# Fitting a nanobody to acylphosphatase

Let us begin with the surface our nanobody covered: a helical face and a neighboring loop on an acylphosphatase from Gammaproteobacteria, where hydrophobic side chains lay among charged ones. Every structure and every change in binding here came from computation, not measurement.

The target: MFLTVLKSRKIVVSGKVQGVYYRASTREVARQLGLTGWVKNMSNGDVEAITCGESADLDALQKWMQTGPDGASVTALQASEVEMQAFSDFSIIR

The starting nanobody: QVQLQESGGGLVQPGGSLRLSCAASGTISKLVDAGWYRQAPGKERELVASIFLWGRIKYAESVEGRFTISRDNVKNTLYLQMNSLKPEDTAMYYCRDELRDSWGQGTQVTVSS

Here is the predicted structure of the unmutated complex.
């Protein structure tokens, strides 16, 4: 058994990412990876997520977010480690 | 960190069937984008079937209609049902976690009369 280290990561994606089921798909991938946090649409057209979990699972979510669901067109992704935050699930917020 | 272990390979006659399994362990997280690949002697590894978010599936043309990919999220296991097997299907079969770029050790399938 390995010691688990949880980290929190902020991920912001740009492009055709709103109105294409991006938030719903992100939530489902995050849930299947065992990650917690949230995802929301930003007023500038971007999608922002704050997510918590093991580094390998955060990397997996970020890799998925570079493409997103069918219908999305991601032109940029920015990620940064942020101060640790704990969440009970992964939600879509407004 | 995810560990993948294939099983279910073996020797089978043409026209026969096999079911491959790939158990994922070493983490509690699930496979999301995953697939089966195969490599015959002297050839490059090739994609056989993929499964994605919401159950979207892709097959190589050579196996479509004969092979079925599926998964059991409770057991965190990926399956490949192989029917109507041909000698050309003889290969080492590997499963892959596409998001973590992890591979199993492989299981041999030999189709021979």
């Amino acid at each position: 058994m390995f010691l688990t280290v949880l980290k929190s990561r902020k991920i912001v994606v740009s492009g055709k990412v709103q109105g294409v089921y991006y938030r719903a798909s992100t939530r489902e991938v995050a849930r299947q990876l065992g990650l917690t946090g949230w995802v929301k649409n930003m007023s500038n057209g971007d999608v922002e997520a704050i997510t918590c979990g093991e580094s390998a699972d955060l990397d997996a979510l970020q890799k998925w977010m570079q493409t997103g669901p069918d219908g999305a067109s991601v032109t940029a992704l920015q990620a940064s480690e942020v101060e640790m935050q704990a969440f009970s699930d992964f939600s879509i917020i407004r | 960190q995810v560990q993948l272990q294939e099983s279910g390979g073996g020797l089978v006659q043409p026209g026969g069937s096999l079911r491959l399994s790939c158990a994922a362990s070493g983490t509690i997280s699930k496979l999301v984008d995953a697939g089966w690949y195969r490599q015959a002697p002297g050839k490059e590894r090739e994609l056989v079937a993929s499964i994605f978010l919401w159950g979207r599936i892709k097959y190589a043309e050579s196996v479509e209609g004969r092979f079925t990919i599926s998964r059991d999220n409770v057991k965190n296991t990926l399956y490949l049902q192989m029917n109507s097997l041909k000698p050309e299907d003889t290969a080492m079969y590997y499963c892959r976690d596409e998001l973590r770029d992890s591979w199993g050790q492989g299981t041999q399938v030999t189709v021979s009369s």

Numbering is sequential along each chain, not by an antibody scheme. The target's helices offered hydrophobic V29, L33, A60 and W64, along with polar S25 and Q32 and charged E28, D57 and K63. The loop carried G68, P69 and D70. Among the nanobody's binding loops, CDR1 sat by target Q32 and L33, CDR2 reached from S25 to D70, and CDR3 lay along D57 to W64.

Each mutant was built on, and compared with, the best design so far, which I will call the reference.

## 1. S29T+V32I+L99A

Here S29T+V32I+L99A sharply lowered predicted binding. In the reference, binder S29 hydrogen-bonded to target D57, V32 nestled against target V29, Q32 and L33, and L99 rested on A60 and W64. The mutant could not be placed reliably, so we cannot assign the loss to any one substitution.

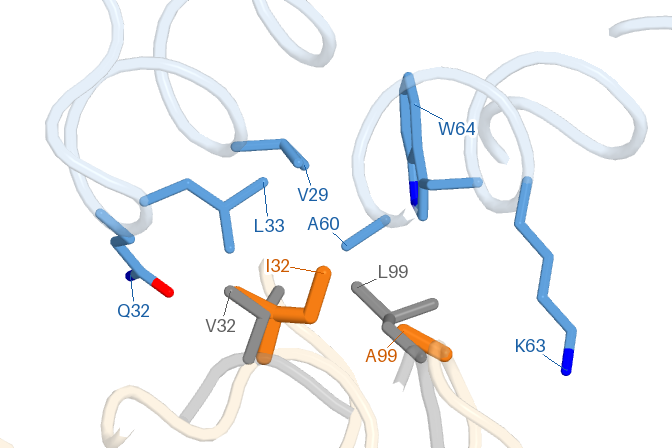
V32I and L99A near target V29, L33, A60 and W64, with old side chains gray, new ones orange and target residues blue. In every panel, a dashed line is a polar contact in that particular model; the discussion ignores those that don't recur across predictions.

## 2. V32L+E98W+R100K

Carrying V32L+E98W+R100K, the binder was predicted to attach far less firmly. In CDR3, E98 had made a backbone hydrogen bond to target K63, and R100 a salt bridge to D57. No trustworthy pose emerged. Leucine may have crowded the hydrophobic spot that V32 occupied, though the bulky tryptophan or lysine's shorter reach could also have mattered.

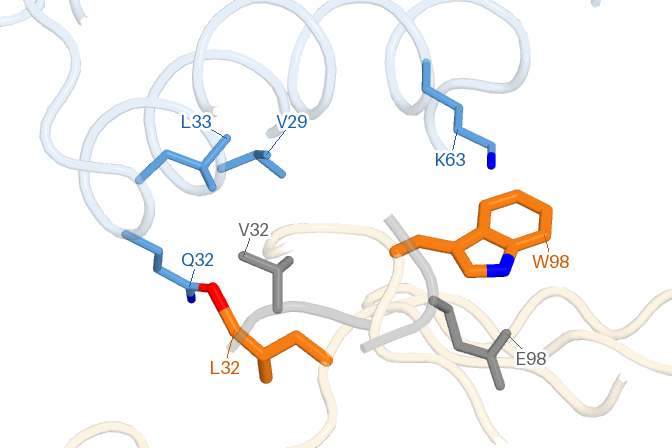
V32L and E98W beside target V29, Q32, L33 and K63.

## 3. K30G+D33Y+W54G

The computed verdict on K30G+D33Y+W54G: binding greatly worsened. Binder K30 had paired backbone to backbone with target Q32, D33 had grazed W64, and W54 had lain against S25 and E28, hydrogen-bonding to the serine. Glycines can loosen loops and tyrosine demands room, but without a dependable complex these remained guesses.

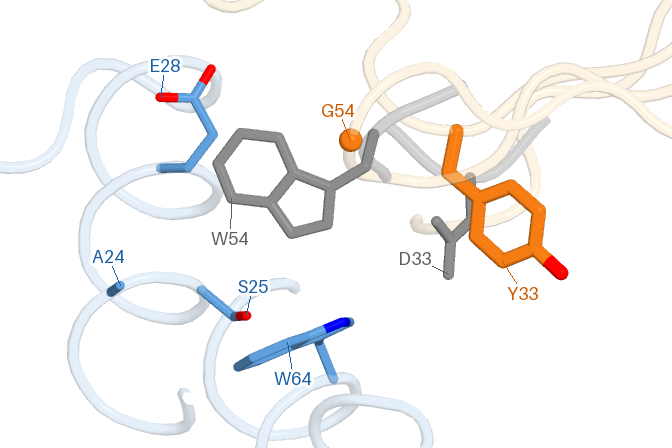
W54G and D33Y with target S25, E28 and W64.

## 4. S29G+L99V+R100I

It seemed from the prediction that S29G+L99V+R100I bound much less strongly than the reference. Binder S29 and R100 had both engaged target D57, and neither glycine nor isoleucine has a side chain that can bond to a carboxylate. That was a plausible cost, although the mutant's position was uncertain and the L99 side chain on target A60 and W64 had changed too.

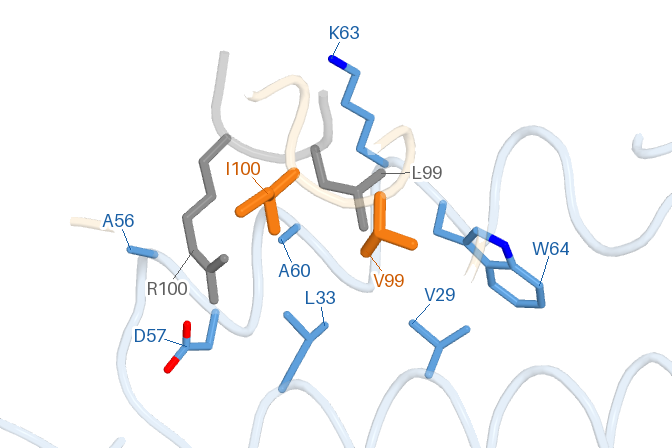
L99V and R100I by target D57, A60, K63 and W64.

## 5. W54L+R56K+D101E

When W54L+R56K+D101E was modeled, the complex was destabilized. The conservative substitutions kept their salt bridges, binder K56 to target D70 and E101 to K63. Leucine at 54, however, found no lasting partner where tryptophan had met target S25 and E28. Giving up those contacts with nothing in their place probably contributed.

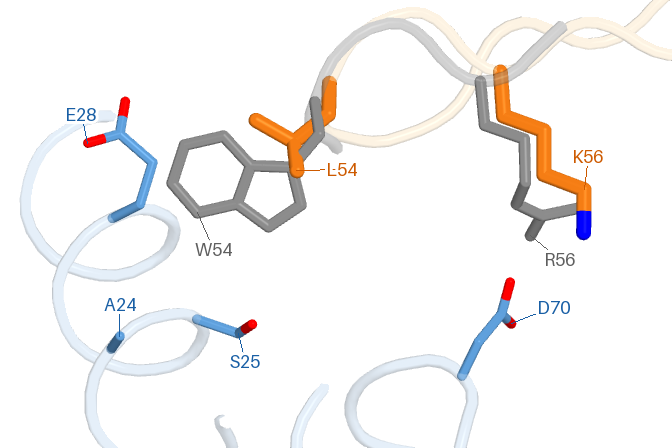
W54L and R56K near target S25, E28 and D70.

## 6. K30Y+L53K+D101K

Here K30Y+L53K+D101K steeply lowered expected binding, and no reliable pose was found. Binder K30 had leaned on target Q32, L53 had sat among S25, E28, V29 and W64, and D101 had paired with K63. Lysine at 53 would bring charge into a partly hydrophobic hollow, and lysine at 101 would face another positive charge. Either might have hurt. The starting design remained our reference.

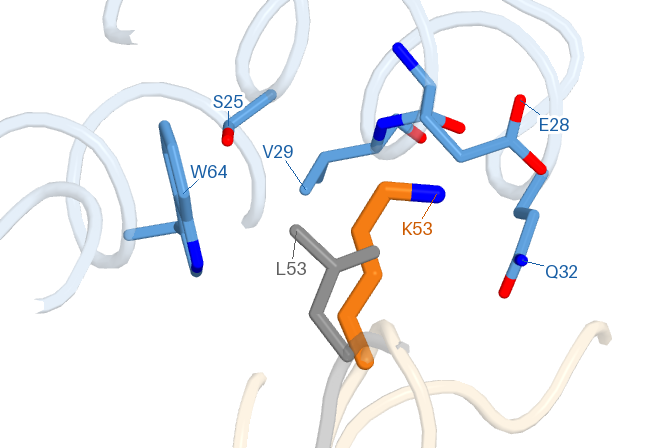
L53K, laid onto the reference's pose, among target E28, V29 and W64.

## 7. F52Q+L53V+G55R

Carrying F52Q+L53V+G55R, the binder was predicted to attach more firmly, and this became the reference. All three substitutions lay in CDR2. Where G55 had made no stable contact, R55 hydrogen-bonded to the backbone of target W64 and G68 and lay against T67, P69 and D70. Arginine suits such a place, since its long side chain can donate hydrogen bonds to carbonyls exposed where a helix ends.

The smaller V53 kept target E28 and V29, while Q52, like the phenylalanine, had no regular partner. Binder W54 gained target Y21 and P69, and D101 lost its salt bridge. R55 looked the likeliest source of the gain, but it was never tested alone.

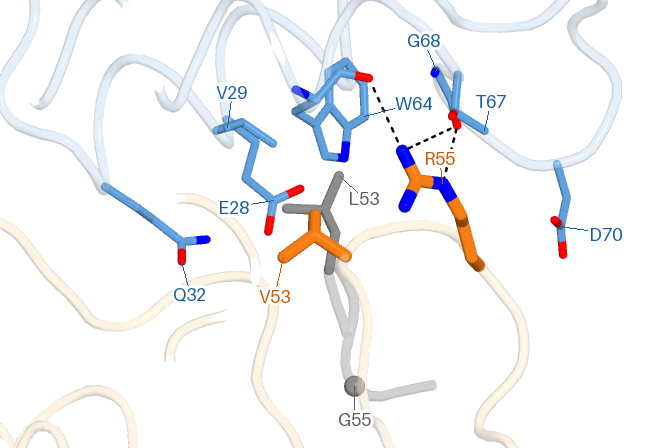
L53V and G55R with target E28, V29, W64, G68 and D70.

## 8. D33R+R55K+R96Y

The predicted verdict on D33R+R55K+R96Y: binding much worsened, with no credible placement. Lysine kept the charge at 55 but probably could not reproduce arginine's spread of hydrogen bonds to the target backbone. R96Y removed a positive charge near target K63, while D33R introduced one near W64, so the causes stayed entangled.

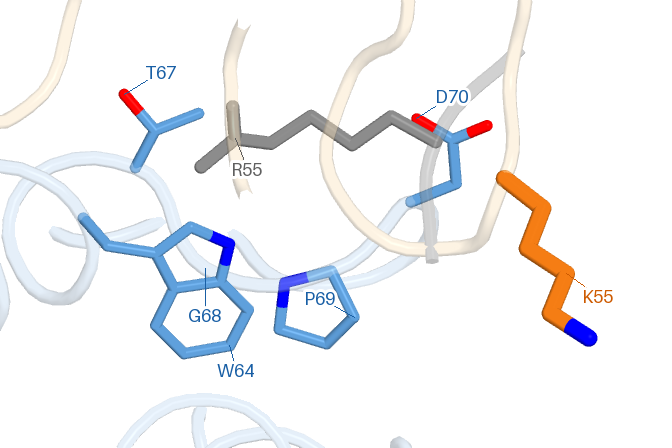
R55K, laid onto the reference's pose, by target W64, T67, G68, P69 and D70.

## 9. S29R+V32I+R55Y

In the model, S29R+V32I+R55Y seemed to bind far less strongly than the reference. Notice that binder R29 made salt bridges to target E54 and D57, which looked attractive. But Y55 held none of arginine's contacts, I32 no longer reached target V29, and K30 lost its backbone bond to Q32. The new charge pairs apparently could not make up for those losses.

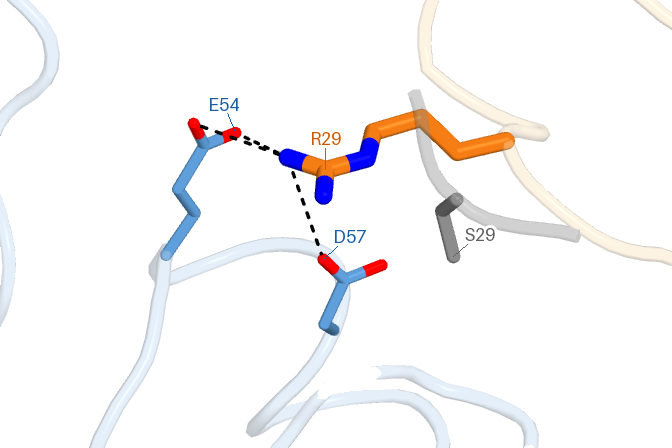
S29R with target E54 and D57, the old binder laid onto the new pose.

## 10. W54G+R56K+E98D

When W54G+R56K+E98D was modeled, the complex was stabilized, and all three substitutions were carried forward. Binder G54 gave up tryptophan's contacts with target Y21, S25, E28 and P69 but kept the backbone pairing with D70. K56 preserved a backbone bond to D70, V53 gained one to W64, and D98 only brushed K63. CDR1 lost some contact with target Q32 and L33.

The contacts alone hardly explained the gain; perhaps glycine let CDR2 settle more comfortably. Recall that W54G also appeared in mutant 3, with different companions and before R55 was present. Its value may have depended on that context.

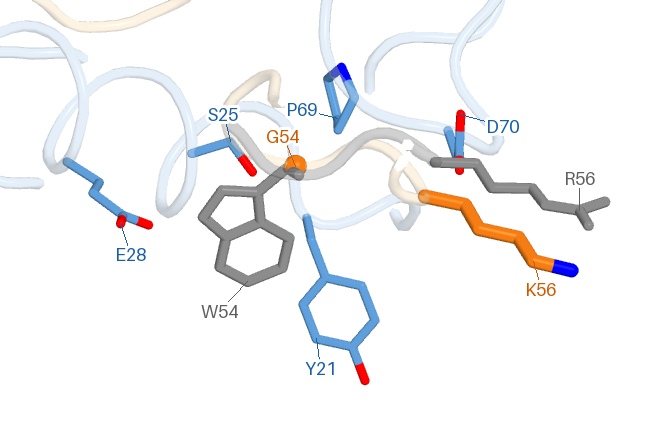
W54G and R56K beside target Y21, S25, E28, P69 and D70.

## 11. V53L+G54K+D98E

Here V53L+G54K+D98E greatly lowered computed binding. Yet binder K54 gained a salt bridge to target E28 and touched S25 and P69, and E98 recovered the backbone bond to K63. Against that, L53 lacked valine's backbone bond to target W64, and framework R71 lost its hydrogen bond to Q32. Larger side chains may have nudged CDR2 out of its preferred seat, though the contacts did not account for so large a drop.

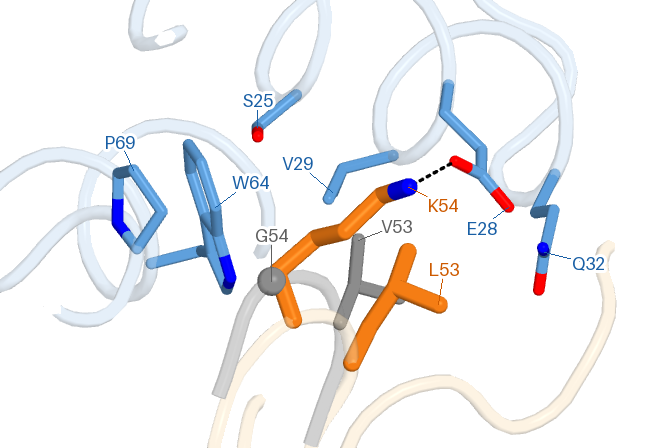
V53L and G54K among target S25, E28, V29, W64 and P69.

## 12. V32I+G54Y+L99I

Carrying V32I+G54Y+L99I, the binder was expected to attach much less firmly. Both isoleucines kept their predecessors' partners, and Y54 added packing against target S25, E28 and P69. Next door, however, binder V53 lost its contact with E28 and its backbone bond to W64. Once more, filling position 54 coincided with losing that bond, suggesting that backbone fit mattered more than added surface.

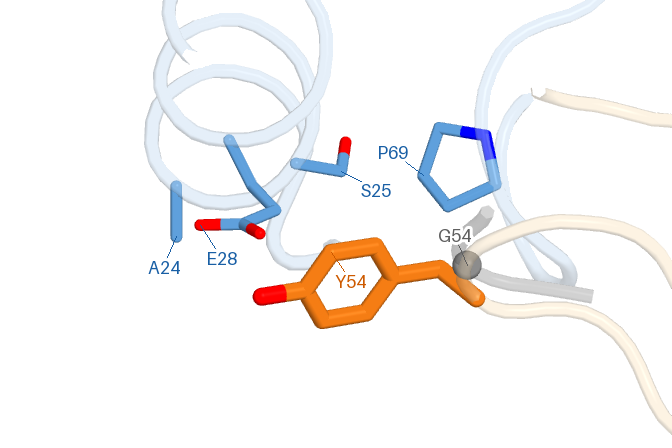
G54Y next to target S25, E28 and P69.

## 13. D33L+I57P+L99A

The modeled verdict on D33L+I57P+L99A: binding improved, giving us a new reference. Binder A99 kept target A60 but let go of K63 and W64. The binder's new L33 merely grazed K63, and P57, like the isoleucine, made no persistent contact.

The benefit may therefore have been indirect. Binder Q52 now rested on target W64, S29 and K30 regained their contacts with target L33 and Q32, and R96 no longer sat close to the like-charged K63. Since L99A was also in mutant 1, alanine here was evidently tolerable in suitable company.

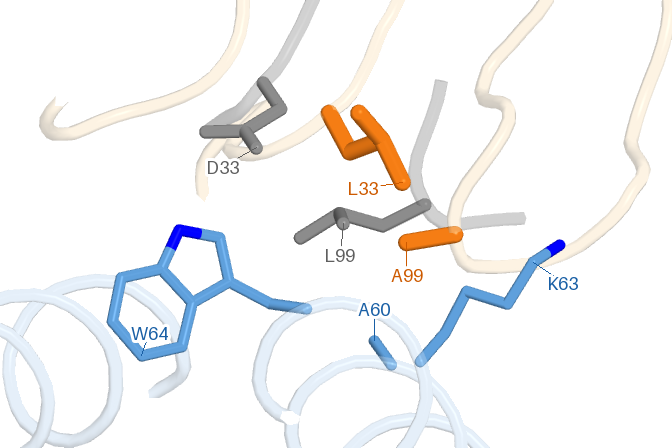
L99A and D33L near target A60, K63 and W64.

## 14. L33Y+G54Y+R55P

By prediction, L33Y+G54Y+R55P seemed to bind far less strongly than the reference, and its pose was unresolved. Binder R55 had bonded to the backbone of target T67, G68 and P69 and formed a salt bridge with D70. Proline can do neither, and it restricts the backbone. That was a likely cost, though the two bulky tyrosines may have added to it.

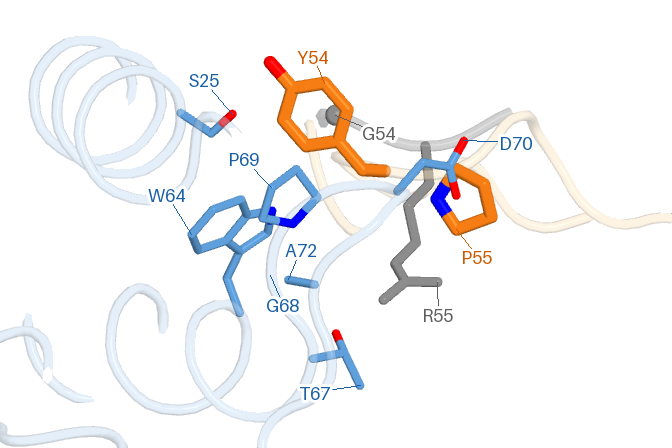
R55P and G54Y, laid onto the reference's pose, by target S25, T67, G68, P69 and D70.

## 15. L33Y+D98E+D101E

When L33Y+D98E+D101E was modeled, the complex was destabilized. Binder E101 gained a salt bridge to target K63, but E98 lost the backbone bond to that lysine, and Y33 only skimmed it, as leucine had. Binder Q52 also lost its hydrogen bond to the backbone of target G68. A surface salt bridge competes with water and may have been poor compensation.

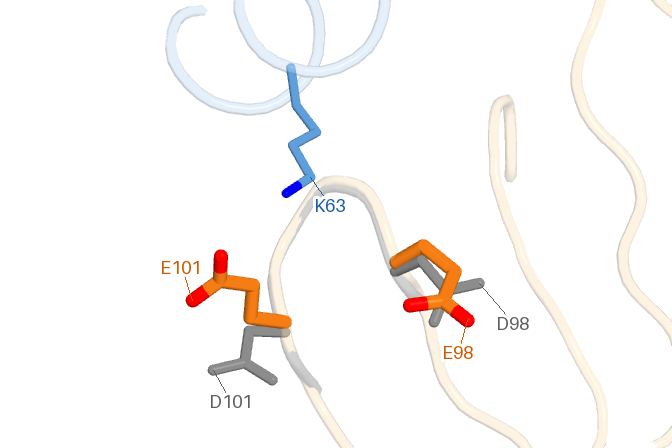
D98E and D101E around target K63.

## 16. S29V+G54P+D98F

Here S29V+G54P+D98F drastically lowered predicted binding, leaving no convincing complex. Valine lacks the hydroxyl with which binder S29 had bonded to target D57. Proline has no backbone NH and could have disturbed the pairing of position 54 with target D70. Phenylalanine put a hydrophobic ring where D98 had met K63. Any of these could have contributed.

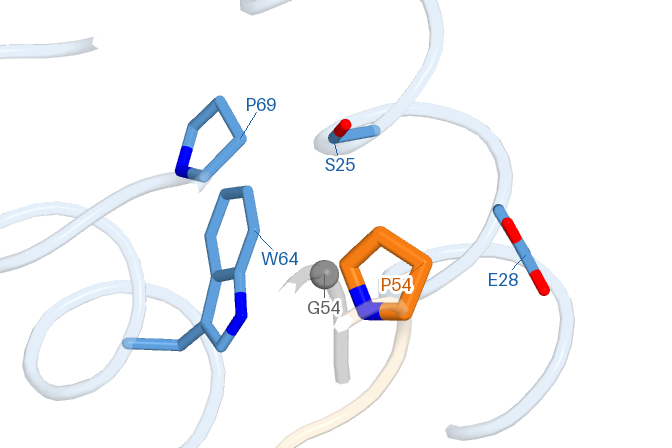
G54P with target S25, E28, W64 and P69.

## What this surface asked of a binder

The best design was mutant 13, predicted to bind far better than the start, in a confidently modeled complex. It had accumulated F52Q+L53V+G55R, then W54G+R56K+E98D, then D33L+I57P+L99A.

Its sequence: QVQLQESGGGLVQPGGSLRLSCAASGTISKLVLAGWYRQAPGKERELVASIQVGRKPKYAESVEGRFTISRDNVKNTLYLQMNSLKPEDTAMYYCRDDARDSWGQGTQVTVSS

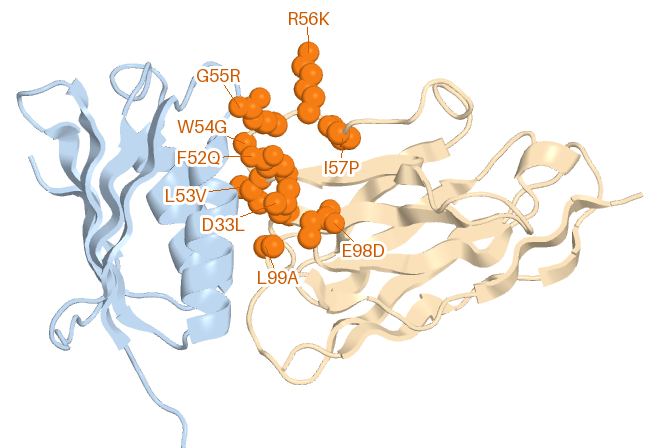
The whole final complex, with the target pale blue, the binder pale orange and side chains that differ from the start as orange spheres.

So what should you take away? Substitutions always came in groups, so each preference is an inference. In CDR2, the predictions favored arginine at 55, bonding to the target backbone from T67 to P69 and pairing with D70. Around it they favored glutamine at 52 against target W64, T67 and G68, compact valine at 53 on V29, and glycine at 54, whose backbone, like that of K56, met D70.

Along the helices, they favored keeping binder S29 and R100 as polar partners for target D57, and valine at 32 on target V29 and L33. Binder K30 and framework R71 and N73 held target Q32, D98 made a backbone bond to K63, and alanine sufficed at 99, against A60.

They disfavored mutants that replaced R55, enlarged V32, refilled position 54 once it was glycine, or stripped target D57 of its partners. Extra salt bridges and aromatic packing did not rescue mutants that lost backbone hydrogen bonds. On this surface, the predictions favored compact side chains at the packing positions and well-placed hydrogen bonds around them.